Researcher: The target is a SnoaL-like domain-containing protein from Pseudomonadota.

Target sequence: MRLVAAAIAFALTSTAVQAEECKLTPKQVVSQFMDEFYIQKKVRSSFEKWVDPGYIQHNPYAATGRDAAITFLEKFVADNPGQKTTIHRVIADGNLVAVHSHGWNENGDAAAKRGFAVIDIFRVEGCRVMEHWDVLSPVPEASANSNTMF

Starting minibinder sequence: MERFYLSEEQAEEQLEAFRDGLDNLPEQKAVFLAYFIGGSIMDLVDEVVRGREDPSDVADEIRDLFEDGVINEDVADELLDLLEEFVDRLRR

In silico complex, binder last:
Amino acid sequence: MRLVAAAIAFALTSTAVQAEECKLTPKQVVSQFMDEFYIQKKVRSSFEKWVDPGYIQHNPYAATGRDAAITFLEKFVADNPGQKTTIHRVIADGNLVAVHSHGWNENGDAAAKRGFAVIDIFRVEGCRVMEHWDVLSPVPEASANSNTMF
Amino acid sequence: MERFYLSEEQAEEQLEAFRDGLDNLPEQKAVFLAYFIGGSIMDLVDEVVRGREDPSDVADEIRDLFEDGVINEDVADELLDLLEEFVDRLRR
């Protein structure tokens, strides 16, 4: 019984010593990532800092992987210097974080200027974004009510 | 090298027809293109209707986007089909 107890203590000690803890909550990880990526438009540096290389993408028209995301989004930002984003809400439940934002192009036509309501959902592990889903909906010219989509 | 010299009214009609083609794609594809790609493609198509760009340069951009992994094959094929229809209309 003493040898079994020593083995258990050794295994627990080894696990604890090797663990590296992120000091940020999932909400804080995503909020800092979104500020650097969406607001500051620092595509490569924000993805390299906050996103895992194996980043799993669920948008059916975008490739999976961090490097694929960087390639795609660097092109998007370069081609659309008028692109703007306002982050309206960040909601976290455990390791899942949802971001509600408005993306528009102030240099585009009327539809592009109205832009899109965006929901991004991220899964976080440690200080890294691991996985992403999104939903985009165009902002219409008219609404059945007096409220915005934001 | 192929250039088209349209009246203002004809240019506006052809540009609108191309945008309608994008907007009539299945909803999720139309939304993706409208947000991420449609602005840059529409800028190139605008240059074509103004006589300042060759349609083959638009096709080359679409293929480059696919080869670089920015768009998948399904999206690239849709854009190339729309471009072919557009060029066919200009040639009539």
């Amino acid at each position: 019984m003493r040898l079994v107890a020593a083995a258990i203590a050794f295994a627990l000690t080894s696990t604890a010593v090797q663990a590296e803890e992120c000091k940020l909550t999932p909400k804080q990880v995503v909020s800092q990532f979104m500020d650097e990526f969406y607001i500051q438009k620092k595509v490569r540096s924000s993805f390299e800092k906050w996103v895992d290389p194996g980043y799993i993408q669920h948008n059916p028209y975008a490739a999976t992987g961090r490097d694929a995301a960087i390639t795609f989004l660097e092109k998007f930002v370069a081609d659309n210097p008028g692109q703007k984003t306002t982050i309206h809400r960040v909601i976290a439940d455990g390791n899942l974080v949802a971001v509600h934002s408005h993306g528009w192009n102030e240099n585009g036509d009327a539809a592009a200027k109205r832009g899109f309501a965006v929901i991004d959902i991220f899964r976080v592990e440690g200080c890294r974004v691991m996985e992403h889903w999104d939903v985009l909906s165009p902002v219409p010219e008219a609404s059945a009510n007096s409220n915005t989509m934001f | 090298m192929e250039r088209f010299y349209l009246s203002e009214e004809q240019a506006e009609e052809q540009l609108e027809a191309f945008r309608d083609g994008l907007d009539n794609l299945p909803e999720q594809k139309a939304v993706f293109l409208a947000y991420f790609i449609g602005g840059s493609i529409m800028d190139l198509v605008d240059e074509v209707v103004r006589g300042r760009e060759d349609p083959s340069d638009v096709a080359d951009e679409i293929r480059d986007l696919f080869e670089d992994g920015v768009i998948n094959e399904d999206v690239a094929d849709e854009l190339l089909d729309l471009l072919e229809e557009f060029v066919d209309r200009l040639r009539r």

Modeller: All structures and binding changes here are computed, not measured, and reflect how a structure prediction model rates each variant's interface.

Researcher: The first round tries Arg19→His + Glu61→Gln in the binder. Arg19, in helix 1, forms a salt bridge with target Asp109. Glu61, in helix 3, forms one with target Lys75 but lies near the like charge of target Asp79. What happens?

Modeller: The variant scores below the start, which remains the incumbent. Both new side chains only graze those partners. Losing the salt bridges probably costs more than relieving the repulsion gains.

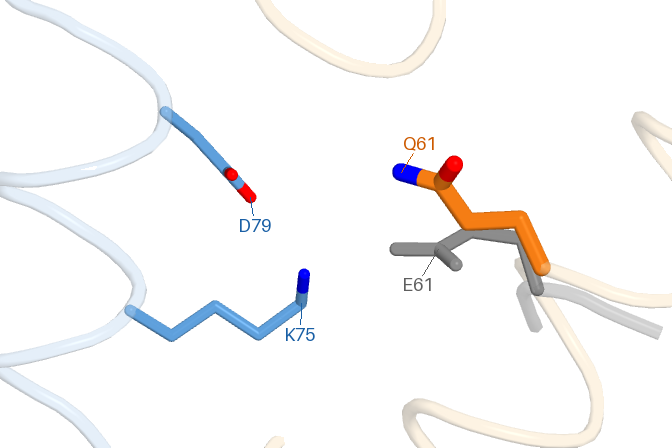
Binder Glu61→Gln near target Lys75 and Asp79, with the old side chain gray, the new one orange and target residues blue. The close-ups each come from a single predicted structure, whose polar contacts are dashed; the description keeps to bonds found in a majority of the models.

Researcher: What about Phe32→Met + Glu61→Val? Phe32, in helix 2, rests against target Tyr61 and Phe72, while binder Glu61 pairs with target Lys75.

Modeller: That is predicted to be very damaging, and the binder cannot be placed reliably. An aromatic ring and a salt bridge disappear together, so either loss could be responsible.

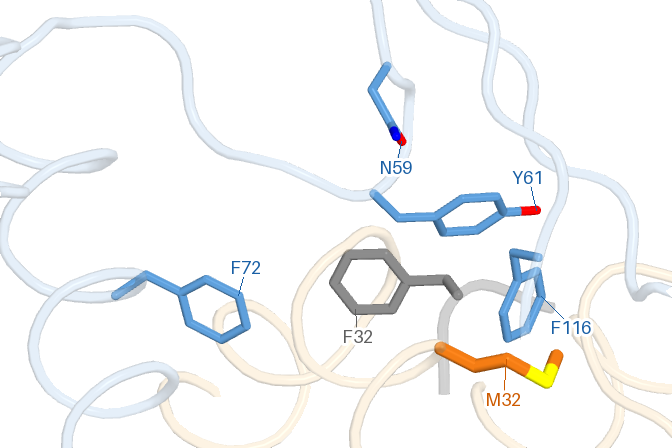
Binder Phe32→Met with target Asn59, Tyr61, Phe72 and Phe116.

Researcher: And Val31→Ala + Ser40→Lys, both in helix 2? Val31 touches target Phe116 and Leu136, and Ser40 lies against target Asp79.

Modeller: The pair comes out ahead in the prediction and becomes the incumbent. Ala31 keeps the contact with Leu136, and Lys40 meets Asp79. A positive charge beside that acid plausibly helps, although no salt bridge appears and neither replacement is tested alone.

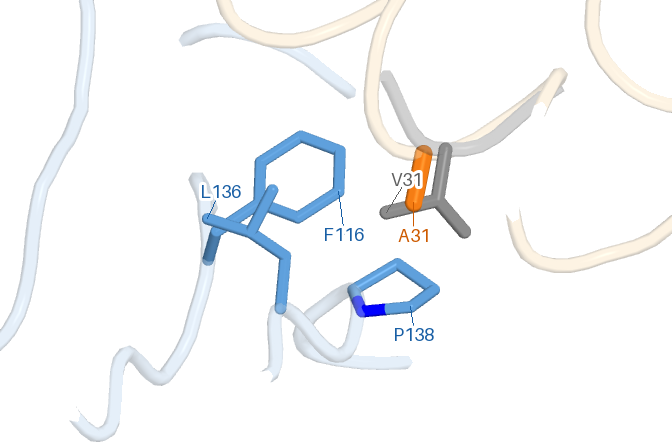
Binder Val31→Ala with target Phe116, Leu136 and Pro138.

Researcher: How does Gln28→Met fare? In the incumbent, this helix 2 glutamine only brushes Pro60 and Tyr61 in a target loop.

Modeller: It is expected to be a weaker binder, so Gln28 stays. Met28 settles against target Tyr61 and Leu136, and that added contact does not explain the decline. Perhaps the site suits a polar amide better than a hydrophobic chain.

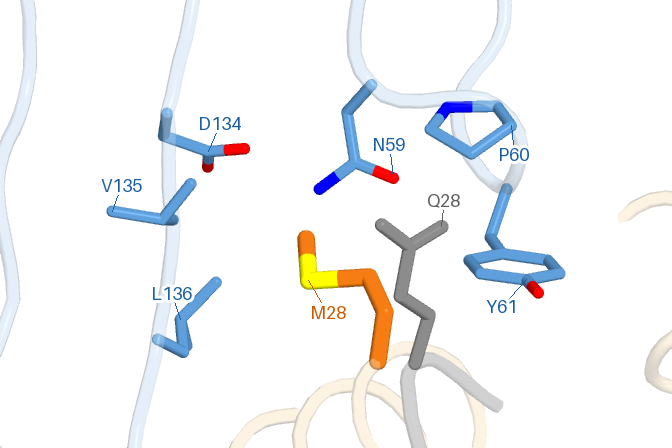
Binder Gln28→Met with target Asn59, Pro60, Tyr61 and Leu136 among the surrounding residues.

Researcher: Take Gln28→Glu + Asp74→Tyr. Gln28 skims target Pro60 and Tyr61, and Asp74, in helix 4, just reaches the same tyrosine.

Modeller: This scores far below the incumbent, with no dependable binding arrangement. A new charge or a bulky ring may disturb the fit around that loop, but such light original contacts reveal little about the cause.

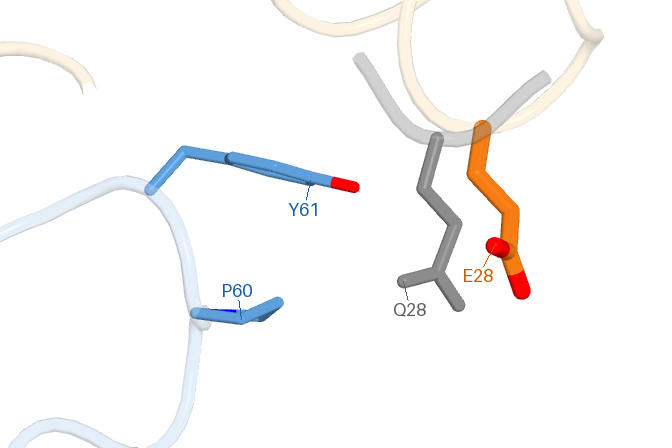
Binder Gln28→Glu with target Pro60 and Tyr61.

Researcher: Next is Lys29→Ala + Lys40→Ser. Lys29, in helix 2, lies along target Tyr61, and Lys40 touches target Asp79.

Modeller: The variant is predicted to bind much more weakly, and its position on the target becomes uncertain. Alanine offers little surface to the tyrosine ring, and returning to serine removes the positive charge near Asp79. Both could contribute.

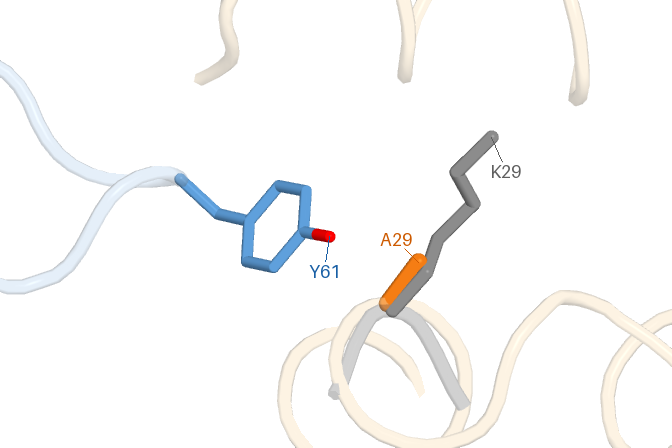
Binder Lys29→Ala with target Tyr61.

Researcher: What of Tyr35→Leu + Met42→Ala in helix 2? Tyr35 hydrogen-bonds to target Gln83 and lies over Gly103, Phe116 and Leu136 in the target's strands. Met42 has no consistent partner on the target.

Modeller: The pair falls far behind in the prediction, without a trustworthy pose. Leucine is shorter and its side chain cannot hydrogen-bond to Gln83, a likely cost. Trimming Met42 might also affect the binder's own fold.

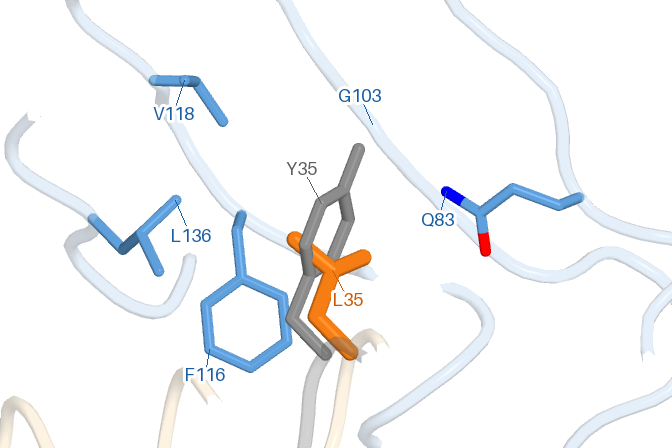
Binder Tyr35→Leu with target Gln83, Gly103, Phe116, Val118 and Leu136.

Researcher: Suppose the only replacement is Lys40→Asp, where the lysine sits against target Asp79.

Modeller: Expect a much weaker binder. Asp40 puts its negative charge close to that of Asp79, so repulsion is the natural inference. It fits the other designs, in which neutral serine can work here and lysine belongs to an improved pair. The incumbent keeps Lys40.

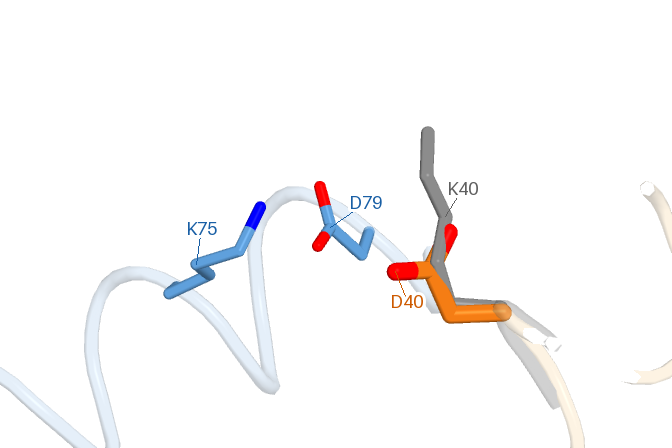
Binder Lys40→Asp with target Lys75 and Asp79.

Researcher: Consider Lys29→Met + Ala34→Gln. Lys29 contacts target Tyr61, and Ala34, further along helix 2, contacts target Phe116.

Modeller: Together they are predicted to be advantageous, and both enter the incumbent. The partners are unchanged, Met29 against Tyr61 and Gln34 against Phe116. Methionine keeps a long chain beside the ring without a charge, and glutamine offers more surface than alanine. Either could account for the gain.

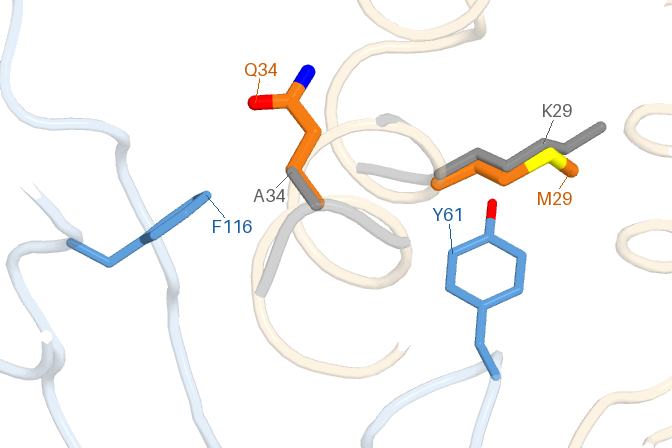
Binder Lys29→Met + Ala34→Gln with target Tyr61 and Phe116.

Researcher: How about Arg19→Lys + Phe32→Glu? Arg19 has its salt bridge to target Asp109, and Phe32 touches the rings of target Tyr61 and Phe72.

Modeller: It scores far below the incumbent, and no convincing complex emerges. Lysine at least preserves the positive charge, whereas glutamate brings an acid into an aromatic patch. That makes position 32 the likelier cause, though this round cannot separate them.

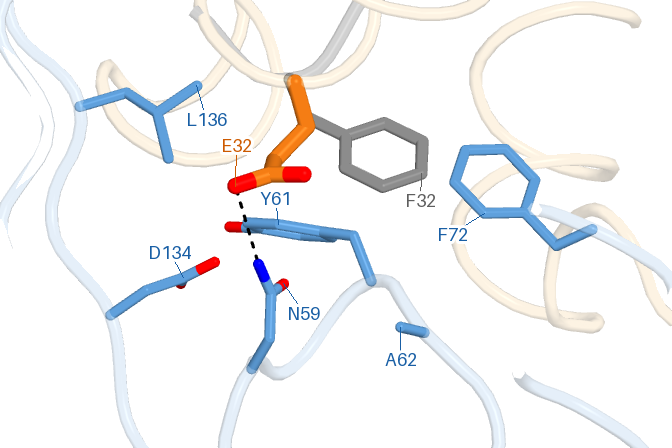
Binder Phe32→Glu with target Tyr61, Phe72, Leu136 and neighbouring residues.

Researcher: Now Met29→Ala + Val70→Ile. Met29 leans on target Tyr61, and Val70, in a binder loop, leans on target Phe72.

Modeller: The combination is predicted to bind far more weakly. Yet Ala29 still touches Tyr61, Ile70 still touches Phe72, and binder Gln28 gains contact with Tyr61, so the partners alone do not explain it. Both variants with Ala29 do badly, suggesting that alanine covers too little of the ring.

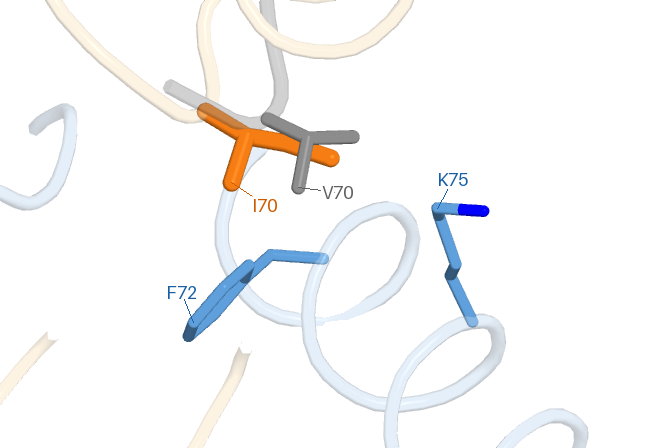
Binder Val70→Ile with target Phe72 and Lys75.

Researcher: What comes of Phe32→Gln + Tyr35→Arg? Phe32 meets target Tyr61 and Phe72. Tyr35 hydrogen-bonds to target Gln83 and covers target Gly103, Phe116, Val118 and Leu136.

Modeller: The prediction puts it far behind and leaves the docking unresolved. Two aromatic side chains become polar at once, which probably weakens the hydrophobic centre of the interface. This pair does not show whether either replacement is acceptable without the other.

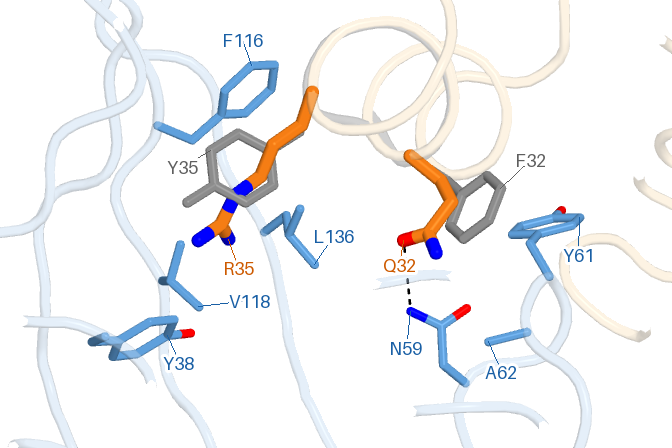
Binder Phe32→Gln + Tyr35→Arg with target Tyr61, Phe116, Val118, Leu136 and nearby residues.

Researcher: And Arg19→Asn + Phe32→Tyr? Again the old partners are target Asp109 for the arginine, and target Tyr61 and Phe72 for the phenylalanine.

Modeller: This scores below the incumbent. Asn19 makes no lasting contact. Tyr32 keeps both aromatic partners, reaches target Asn59 and hydrogen-bonds to the backbone of Tyr61, which binder Gln28 also comes to rest against. Retaining a ring seems to preserve the pose, and the lost salt bridge may explain the decline, though the added hydroxyl could also carry a cost.

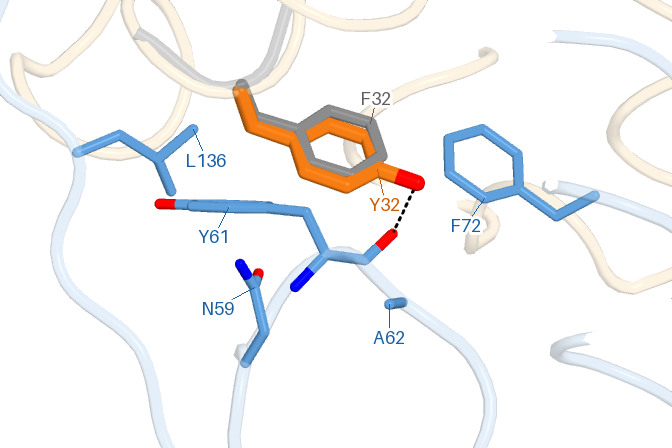
Binder Phe32→Tyr with target Asn59, Tyr61, Ala62, Phe72 and Leu136.

Researcher: What does Val70→Ile do by itself? The valine contacts target Phe72.

Modeller: It is predicted to bind more tightly and becomes the incumbent. Ile70 holds on to Phe72 and also reaches target Thr71, so its extra carbon probably fills space along that target helix. This points to Met29→Ala as the damaging part of the earlier pair.

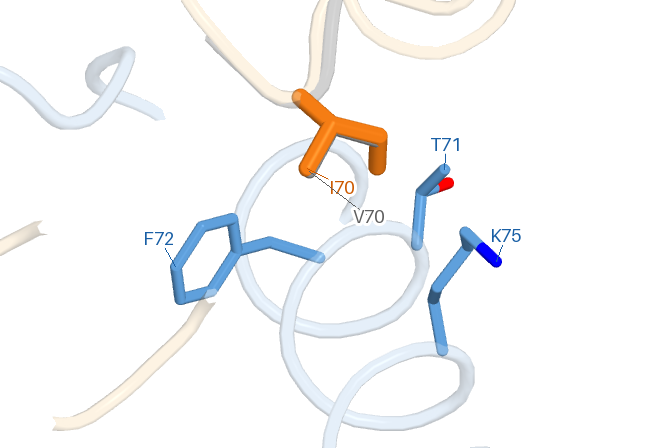
Binder Val70→Ile with target Thr71, Phe72 and Lys75.

Researcher: Then Ala31→Val + Tyr35→Arg + Asp43→Ser, all in helix 2. Ala31 now only grazes target Phe116 and Leu136. Tyr35 has its hydrogen bond to target Gln83 and its contacts across the strands, and Asp43 has no regular target partner.

Modeller: This is expected to be a stronger binder, and all three carry forward. Val31 fits against target Leu136 and Pro138. Arg35 keeps the Gln83 hydrogen bond and lies along Phe116 and Leu136, while Ser43 stays out of contact. Binder Gln28 now rests on target Tyr61, and the backbone of Met29 hydrogen-bonds to that tyrosine.

No single replacement can take the credit, but arginine's long chain and polar tip apparently cover much of tyrosine's role. That casts suspicion on Phe32→Gln in the earlier pair with Arg35.

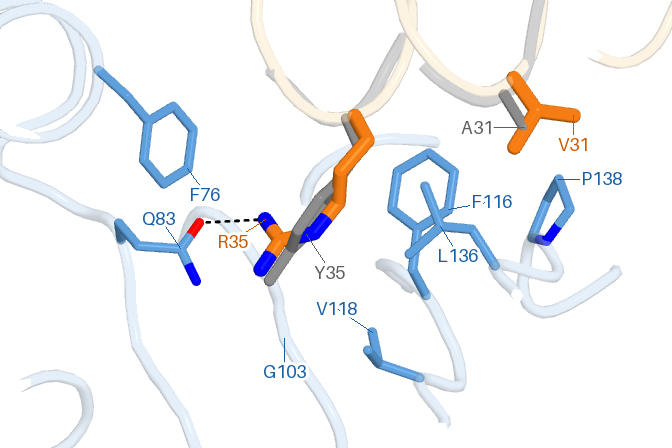
Binder Ala31→Val + Tyr35→Arg with target Gln83, Phe116, Leu136, Pro138 and surrounding residues.

Researcher: Where does Arg19→Ser + Phe32→Leu land? Arg19 still pairs with target Asp109, and Phe32 with target Tyr61 and Phe72.

Modeller: Far behind in the prediction, with no reliable placement. Serine cannot form the salt bridge, and leucine lacks a flat ring. Every variant with a non-aromatic residue at 32 loses a dependable pose, suggesting that hydrophobicity alone is insufficient, although each carries a second replacement.

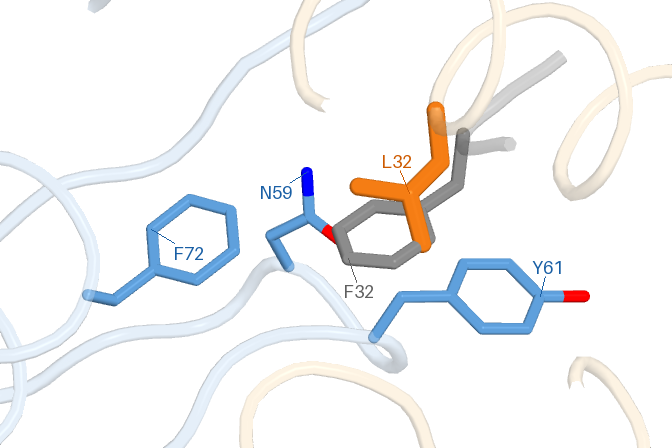
Binder Phe32→Leu with target Asn59, Tyr61 and Phe72.

Researcher: What about Gln28→His, now that the glutamine lies against target Tyr61?

Modeller: It is predicted to be severely damaging. His28 also lies against Tyr61, so the contacts give no clear explanation. Given the methionine result too, the site may prefer glutamine's particular combination of flexibility and a neutral amide.

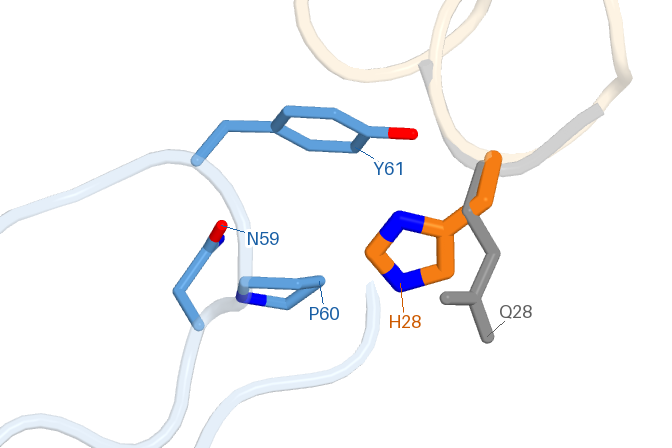
Binder Gln28→His with target Asn59, Pro60 and Tyr61.

Researcher: And Gln28→Gly + Val31→Ala + Asn72→Met? Gln28 touches target Tyr61, Val31 touches target Leu136 and Pro138, and binder Asn72, in a loop, skims target Pro60 and Tyr61.

Modeller: The variant scores far below the incumbent. Gly28 hardly reaches Tyr61, Ala31 only brushes Phe116 and Leu136, and Met72 stays as peripheral as the asparagine. Lost packing is a plausible cause, and glycine may loosen helix 2. Ala31 appears in earlier incumbents, so it is unlikely to explain the whole drop.

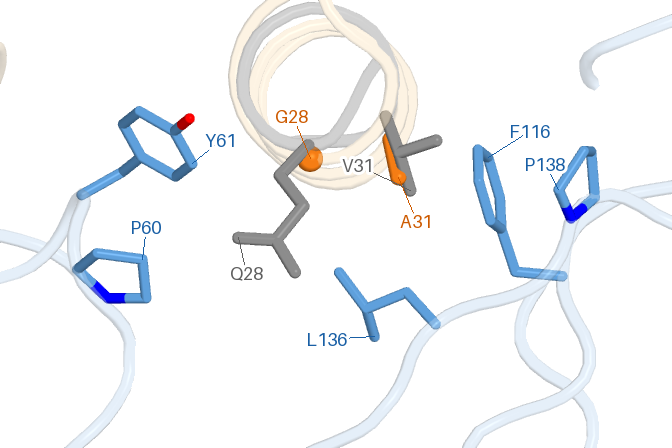
Binder Gln28→Gly + Val31→Ala with target Pro60, Tyr61, Phe116, Leu136 and Pro138.

Researcher: Which design is best overall?

Modeller: The incumbent from round fifteen, which scores far above the start and has a confidently predicted interface. It carries Lys29→Met + Ala34→Gln + Tyr35→Arg + Ser40→Lys + Asp43→Ser + Val70→Ile, with position 31 back at valine.

Final sequence: MERFYLSEEQAEEQLEAFRDGLDNLPEQMAVFLQRFIGGKIMSLVDEVVRGREDPSDVADEIRDLFEDGIINEDVADELLDLLEEFVDRLRR

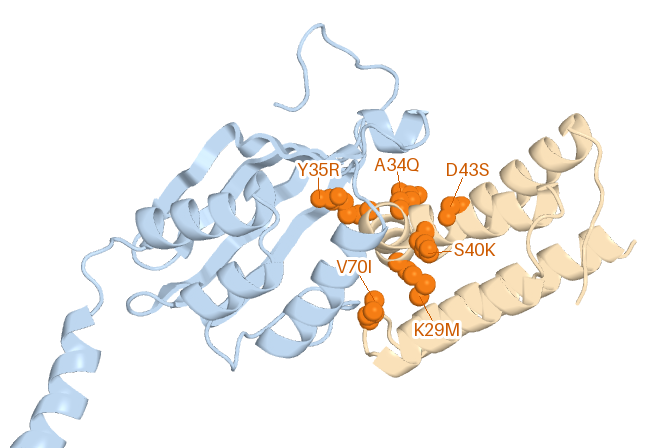
The whole final complex, with the target pale blue, the binder pale orange and the side chains that differ from the start as orange spheres.

Researcher: So what does this target want from a binder?

Modeller: The predictions favor an interface carried mainly by helix 2. They favor an aromatic ring at 32 against target Tyr61 and Phe72, with glutamine at 28 and a long side chain such as methionine at 29 also meeting Tyr61. Toward the target's strands, position 35 suits a long residue that can hydrogen-bond to Gln83, either arginine or tyrosine. Beside it, a small hydrophobic residue at 31 meets target Leu136, and Gln34 meets target Phe116.

Isoleucine is favored over valine at 70, against target Thr71, Phe72 and Lys75. Binder Phe36, Leu65 and Val75 also make contact, but are never varied. The best design places Arg19 by target Asp109, Lys40 by target Asp79 and Glu61 by target Lys75, although the two salt bridges, from 19 and 61, are never tested singly.

The clearest things to avoid, by these predictions, are aspartate at 40, histidine or methionine at 28, and alanine at 29. Paired replacements also argue against losing the ring at 32, the hydrogen bond at 35 or the salt bridges.